The target is a bacterial 4a-hydroxytetrahydrobiopterin dehydratase.

Target sequence: MWKEEDNRLKRTFKFNDFQEAFAFMTRVAFLAESHNHHPNWSNVYNTVIIELTTHDTGNLITEKDRKLAAAIDAI

Starting antibody Fv, with heavy (HC) and light (LC) chains each numbered sequentially: VH: EVQLQQSGPELVKPGASVKMSCKASGYDFDMYLMHWVKQKPGQGLEWIGFILSLTDTAKYNEKFKGKATLTSDKSSSTAYMELSSLTSKDSAVYYCARSSGTGQYLAYWGQGTTLTVSS VL: DVLMTQTPLSLPVSLGDQASISCRSSQSVLDDDGDNALEWYLQKPGQSPKLLIYKASDRFSGVPDRFSGSGSGTDFTLKISRVEAEDLGVYYCFQSLQRPYTFGGGTKLEIK

A model of the two together, with the target as the first chain:
């Protein structure tokens, strides 16, 4: 589930291994590019942490963040 | 105010198909997944699947693949479910329900569409 | 699939009684941020289900504080501190962690 913290939507995803984590990140990357809206994220081995915020609003949560979150949830 | 208005009851013969609708209002239709749930008479609830209109992405419970087809129309803020090759086992109330946006829990529900398949 | 088992199937009560409903999942419903993807719904006679509790313990908007949820992982409880007539109906637990999302079999809360 996404958490609203520090004016960001945040969520952690864990996978069985790096290959599954990277495949997931690749799907997210295509969604981000098609939405022209890109996450602040990190990956260590099987764990991906995604943060969504909108920079040109002074880093507040907008509809762009919520729409990308919904698209990620549908993967 | 979030509202989900479902189409009226359907009485159909075995072998036919039916397409029911769920019209959404009070929110941005593209921002939330629309789920569908089956309830057989006097029985519990089964999750069928969801659709995200933003990406035209539908996902299904394996049990309903080939039975249910989920579509949407962004311009009318309406989600659709088509059930094919109907049998008496498909007689049920079908609900649409909107996700919360932060999880896949079903925050808002339509009033239900009753489907009766009678020979 | 995650199997959700509710007990009891039927719970007869008197108005004003405390009621307790159990839900067990065949797998943990704890997500990767430590939140439980476990919900409780009430379906009153002739109505669609309504959300009561999400994240195992958080009350949805407008839900009275006599409803409380507890538990974590695989073992969850819904409590009603003082049952009112409007609380009668069928209660379902639901896991929203992994597809296919699944409901418990339901617990009918009814008057003795």
């Amino acid at each position: 589930m996404w958490k609203e913290e520090d004016n960001r939507l945040k969520r952690t995803f864990k996978f069985n291994d790096f290959q599954e984590a990277f495949a997931f990140m690749t799907r997210v990357a295509f969604l981000a590019e098609s939405h022209n809206h890109h996450p602040n994220w990190s990956n260590v081995y099987n764990t991906v942490i995604i943060e969504l915020t909108t920079h040109d609003t002074g880093n507040l949560i907008t509809e762009k963040d919520r729409k990308l979150a919904a698209a990620i949830d549908a993967i | 105010e979030v509202q989900l208005q479902q189409s009226g009851p359907e009485l159909v013969k075995p072998g036919a198909s039916v397409k029911m609708s769920c019209k959404a209002s009070g929110y941005d239709f593209d921002m939330y997944l629309m789920h569908w749930v089956k309830q057989k008479p006097g029985q519990g609830l089964e999750w069928i699947g969801f659709i995200l209109s933003l990406t035209d992405t539908a996902k299904y419970n394996e049990k309903f693949k080939g039975k249910a087809t989920l579509t949407s129309d962004k311009s009318s803020s309406t989600a659709y479910m088509e059930l094919s090759s109907l049998t008496s086992k498909d007689s049920a109330v079908y609900y649409c329900a909107r996700s919360s946006g932060t999880g896949q829990y079903l925050a808002y529900w339509g009033q239900g569409t009753t489907l009766t398949v009678s020979s | 699939d995650v199997l959700m088992t509710q007990t009891p199937l039927s719970l007869p009560v008197s108005l004003g009684d405390q009621a307790s409903i159990s839900c067990r999942s065949s797998q943990s419903v704890l997500d990767d941020d430590g939140d439980n993807a476990l919900e409780w719904y009430l379906q009153k006679p002739g109505q669609s289900p309504k959300l009561l509790i999400y994240k195992a313990s958080d009350r949805f908007s407008g839900v009275p504080d006599r409803f409380s949820g507890s538990g974590s992982g695989t073992d969850f409880t819904l409590k009603i501190s003082r049952v009112e007539a409007e609380d009668l109906g069928v209660y379902y637990c639901f896991q929203s962690l992994q597809r296919p999302y699944t409901f418990g079999g339901g617990t009918k809360l009814e008057i003795k």

All structures and outcomes here are model predictions, and none has been measured.

Step 1 is HC F50Y + LC D31V. HC F50 packs against target A74, and LC D31 hydrogen-bonds to the backbone of target M1. Per the model, the pair probably lowers affinity sharply. No reliable pose emerges. Valine cannot make the aspartate's hydrogen bond, but we cannot yet divide the blame.

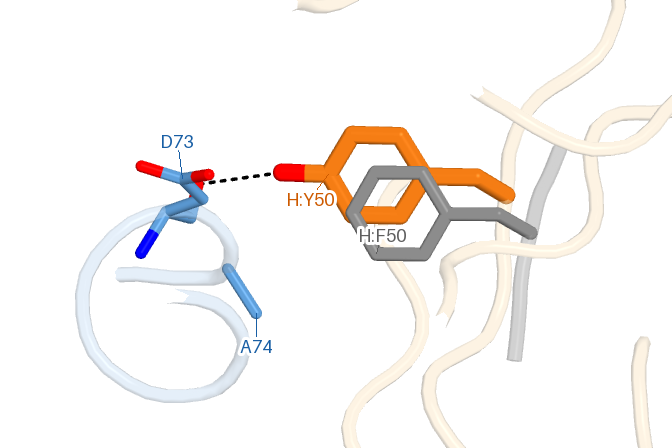
HC F50Y near target D73 and A74, with the old side chain gray, the new one orange and target residues blue. Each close-up shows one of several predicted models, with close polar atoms joined by dashes; the text counts only contacts that most of the models share.

Step 2 is HC M31E. The methionine lies against target E63, R66 and K67. With this mutation, the binder is predicted to bind better. Glutamate still packs against E63 and K67 and adds a salt bridge to R66, while HC D28 loses its close approach to the like-charged E63. An acid likely suits this mostly basic stretch of helix. The variant becomes the reference.

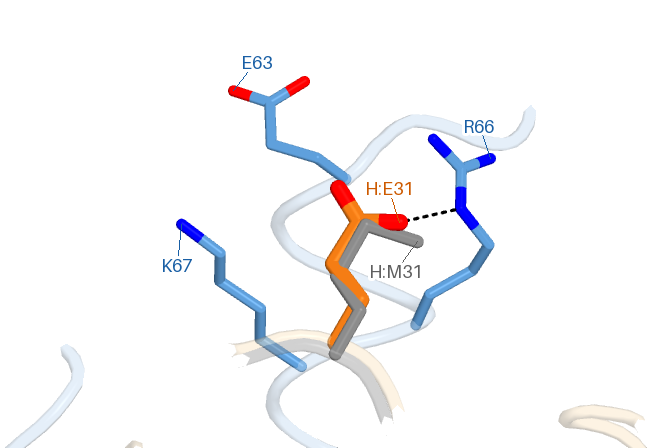
HC M31E with target E63, R66 and K67.

Step 3 is HC F50Y + LC N36Y + LC K55A. HC F50 rests on target A74; LC N36 grazes target M1, and LC K55 packs against it. Relative to the reference, modelled binding moves downward. Y50 still meets A74, but Y36 finds no stable contact, and both A55 and HC Y105 give up packing on M1, which may explain the loss. The pose survives F50Y here, casting suspicion on LC D31V in step 1.

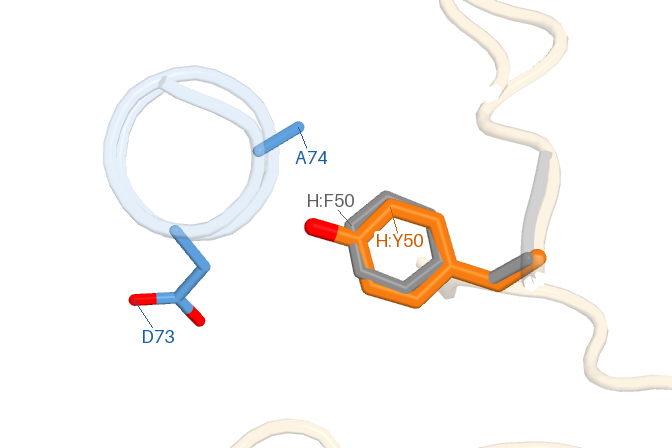
HC F50Y beside target D73 and A74.

Step 4 is HC E31R, replacing the glutamate that bridges to target R66. This variant is one to drop: it is predicted to bind far worse. Arginine pairs with target E63 but puts positive charge beside R66, and HC D28 again sits close to E63. The acid outperforms both the neutral and the basic side chain, suggesting that the target's positive charges dominate here.

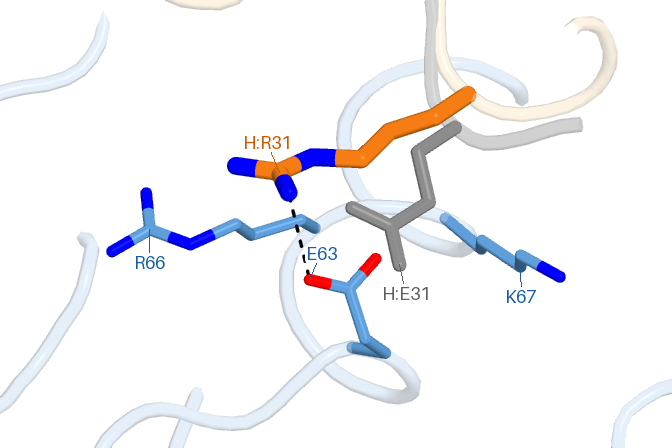
HC E31R among target E63, R66 and K67.

Step 5 is HC Q104Y. The glutamine hydrogen-bonds to target D73. It would seem that this leaves predicted affinity lower. Tyrosine packs against D73 and bonds to its backbone, but LC D31 loses its bond to target M1. The bulky ring may shift the fit at a neighboring loop's expense.

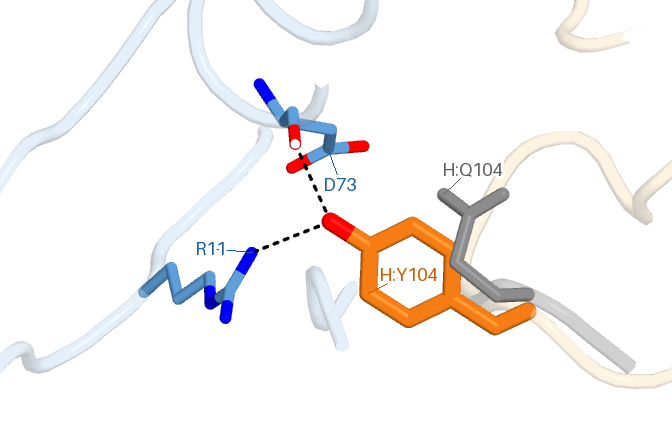
HC Q104Y with target R11 and D73.

Step 6 is LC D31R + LC D32I. D31 holds the backbone of target M1, while D32 lies along target T12, F13 and K14 and bonds to the K14 backbone. In the modelled complex, the variant is predicted to bind far less favorably than the reference. Its placement is too uncertain to read contacts. Neither new side chain can accept a hydrogen bond, and the loop turns less acidic near target lysines; either could matter.

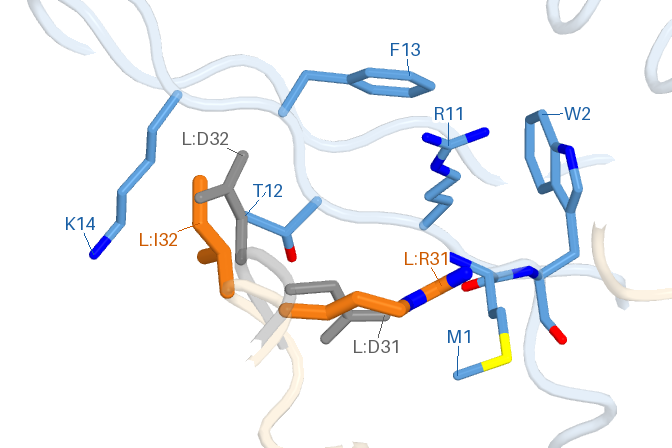
LC D31R + LC D32I laid onto the reference pose, with target M1, W2 and R11 through K14.

Step 7 is HC L54N + LC D33Y. HC L54 packs against target H35 and K67; LC D33 bonds to both the side chain and backbone of target T12. Per the model, the pair probably weakens binding. N54 hydrogen-bonds to H35 and the K67 backbone, and Y33 lies against target K3, K10 and R11. However, the T12 bonds vanish, as does the salt bridge from LC D35 to K3. The new contacts apparently fail to repay those losses.

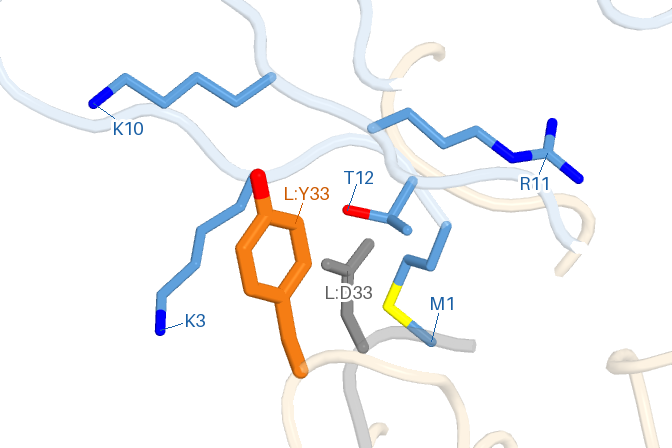
LC D33Y with target M1, K3, K10, R11 and T12.

Step 8 is HC F50D + HC L52S + HC L54K. Together, the old residues cover target H35, K67, A70, A71 and A74. If these mutations are made, the binder is expected to bind far worse. The model finds no dependable pose. Polar replacements probably strip the hydrophobic cover from the helix's alanines, and K54 would face target K67.

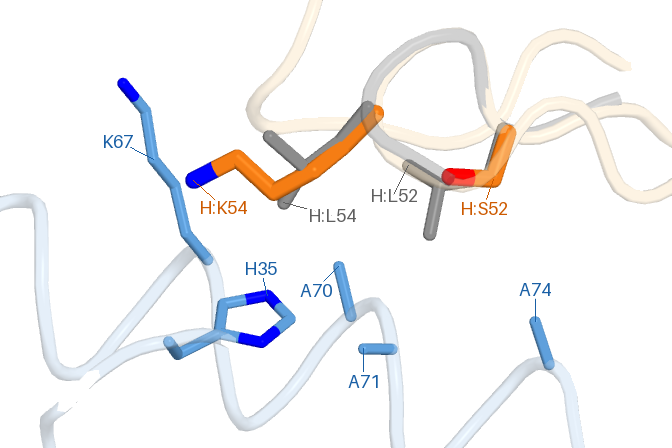
HC L52S and HC L54K laid onto the reference pose, with target H35, K67, A70, A71 and A74.

Step 9 is HC L54F + HC Y105L + LC D32Q. The old residues touch target H35 and K67, target M1, and target T12 through K14, respectively. Modelled binding moves neither clearly up nor down, so the reference stays. F54 extends to target A71, L105 has no lasting contact, and Q32 keeps T12 and K14 but loses the backbone bond. LC D31 also releases M1. Gains and losses may cancel.

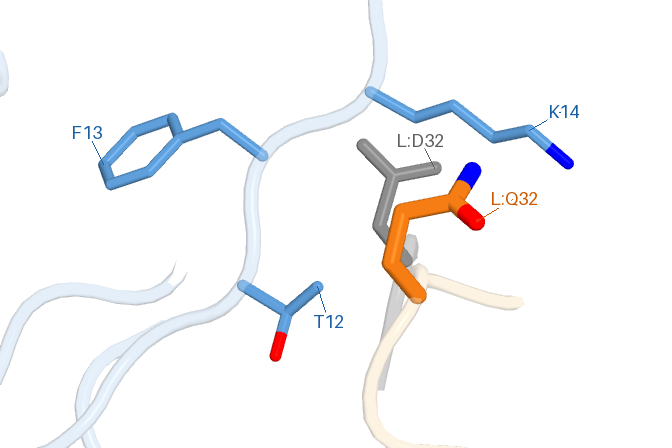
LC D32Q with target T12, F13 and K14.

Step 10 is HC L54I + LC D35Q. HC L54 contacts target H35 and K67, and LC D35 forms a salt bridge with target K3. This variant is a keeper: it is predicted to bind better and becomes the reference. I54 packs against K67, while Q35 lies against K3 and bonds to the backbone of target M1. That bond may be worth more than an exposed salt bridge, though neither mutation is tested alone.

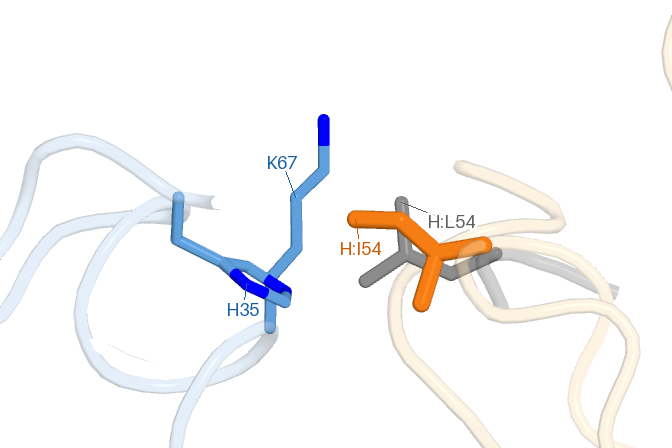
HC L54I with target H35 and K67.

Step 11 is HC I54L + LC Q35D + LC A37L. HC I54 touches target K67, LC Q35 holds target M1 and K3, and LC A37 only brushes M1. Predicted affinity would seem to end up lower. The two reversions restore their earlier contacts, and both L37 and LC Y54 now pack against M1. That extra packing apparently cannot make up for undoing step 10.

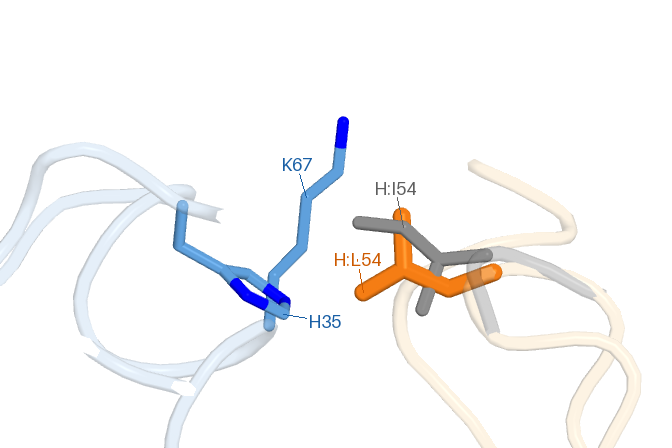
HC I54L with target H35 and K67.

Step 12 is HC L33I + HC Y105Q + LC N36I. HC L33 packs against target A70, HC Y105 starts out against target M1, and LC N36 skims M1. In the modelled complex, the variant is predicted to bind more favorably, and it becomes the reference. I33 shifts to target D73 and A74, Q105 and I36 make only glancing contact with M1, and HC Q104 loses its bond to D73. The branched I33 may fit the helix better, but the contacts do not clearly explain the gain.

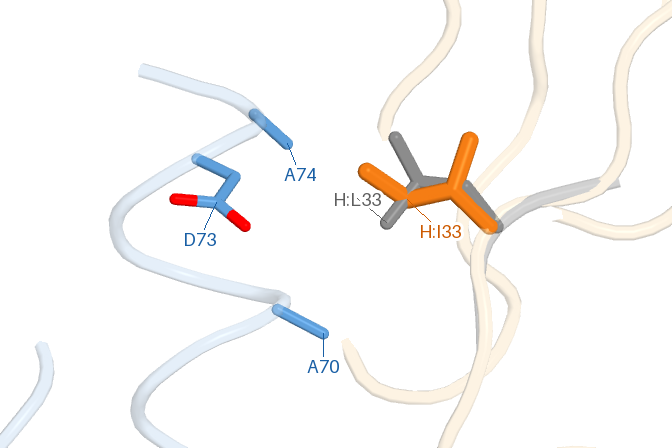
HC L33I with target A70, D73 and A74.

Step 13 is HC F50Q + LC R99N. HC F50 covers target A74, and LC R99 bonds to the backbone of target I75, the last residue. Per the model, the pair probably lowers affinity greatly. Q50 scarcely reaches D73 and A74, and N99 makes no stable contact. HC T57 also leaves A74, although HC K59 moves onto it. Losing both the ring and the long arginine likely loosens the hold on this end of the target.

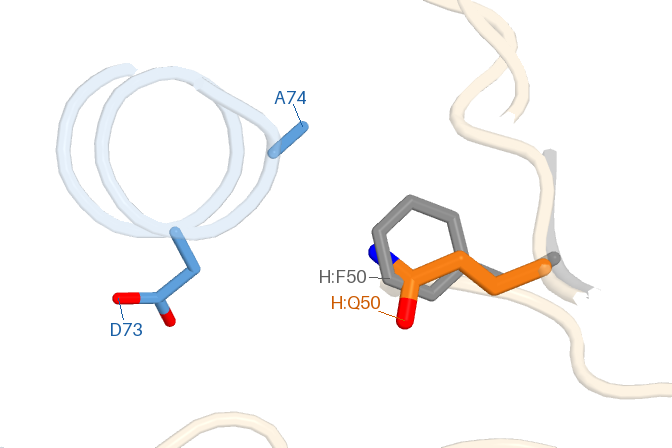
HC F50Q with target D73 and A74.

Step 14 is LC D31S, at the aspartate bonded to the backbone of target M1. With this mutation, the binder is predicted to bind worse. Serine makes no lasting contact, and LC D33 stops packing against target K3. This single mutation suggests that the aspartate's reach or charge matters, consistent with steps 1 and 6.

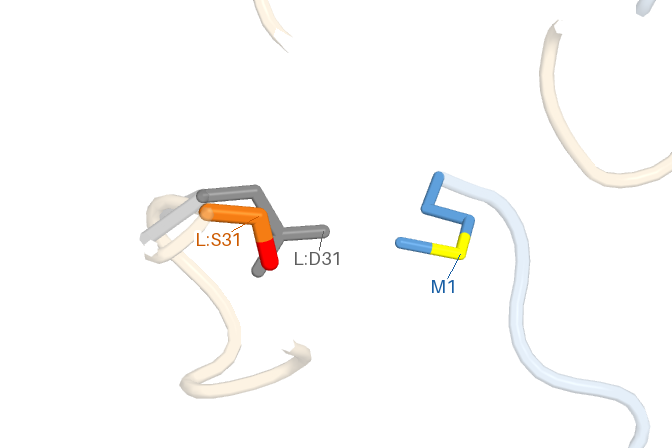
LC D31S with target M1.

Step 15 is HC T102F. The threonine packs against target W2, and their backbones share a hydrogen bond. Modelled binding stays about level, and the mutation is not kept. Phenylalanine preserves both contacts and adds packing on target M1, while LC D33 gains a salt bridge to target K3. The backbone bond may matter more than the side chain.

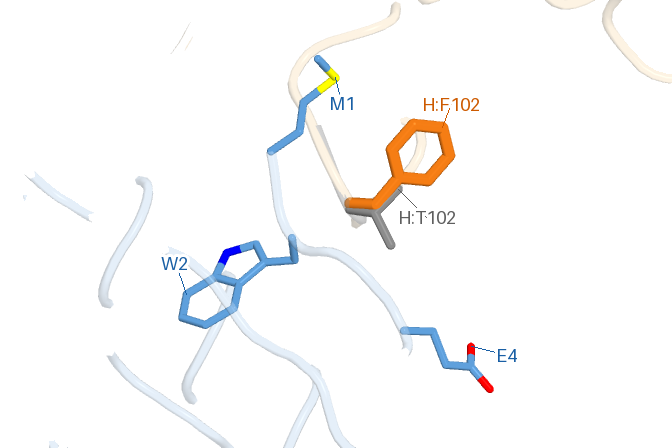
HC T102F with target M1, W2 and E4.

The best design is the step 12 variant, predicted to bind far better than the start, with a confidently modelled interface. It carries HC M31E + L33I + L54I + Y105Q and LC D35Q + N36I.

Final sequence: VH: EVQLQQSGPELVKPGASVKMSCKASGYDFDEYIMHWVKQKPGQGLEWIGFILSITDTAKYNEKFKGKATLTSDKSSSTAYMELSSLTSKDSAVYYCARSSGTGQQLAYWGQGTTLTVSS VL: DVLMTQTPLSLPVSLGDQASISCRSSQSVLDDDGQIALEWYLQKPGQSPKLLIYKASDRFSGVPDRFSGSGSGTDFTLKISRVEAEDLGVYYCFQSLQRPYTFGGGTKLEIK

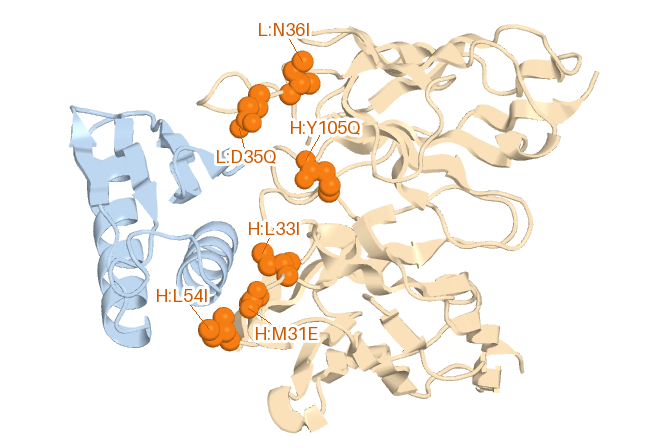
The final complex, with the target pale blue, the binder pale orange and side chains that differ from the start as orange spheres.

On the target's last helix, the predictions favor acids at HC 28 and 31, facing K67 and R66, and hydrophobic side chains at HC 33, 50, 52 and 54, covering A70, A71, A74 and the stem of K67. They also favor keeping LC R99, which reaches target I75.

At the target's N-terminus and nearby strand, they favor hydrogen-bonding side chains: aspartate at LC 31 and glutamine at LC 35 for the M1 backbone, with aspartates at LC 32 and 33 for K14 and T12. HC 102 pairs with the W2 backbone and accepts threonine or phenylalanine. Support is firmest for HC 31 and LC 31, where single mutations isolate the effect.

The predictions argue against positive charge at HC 31, replacing LC D31, tyrosine at HC 104, and making the hydrophobic patch polar. Extra packing on target M1 brings no evident predicted benefit.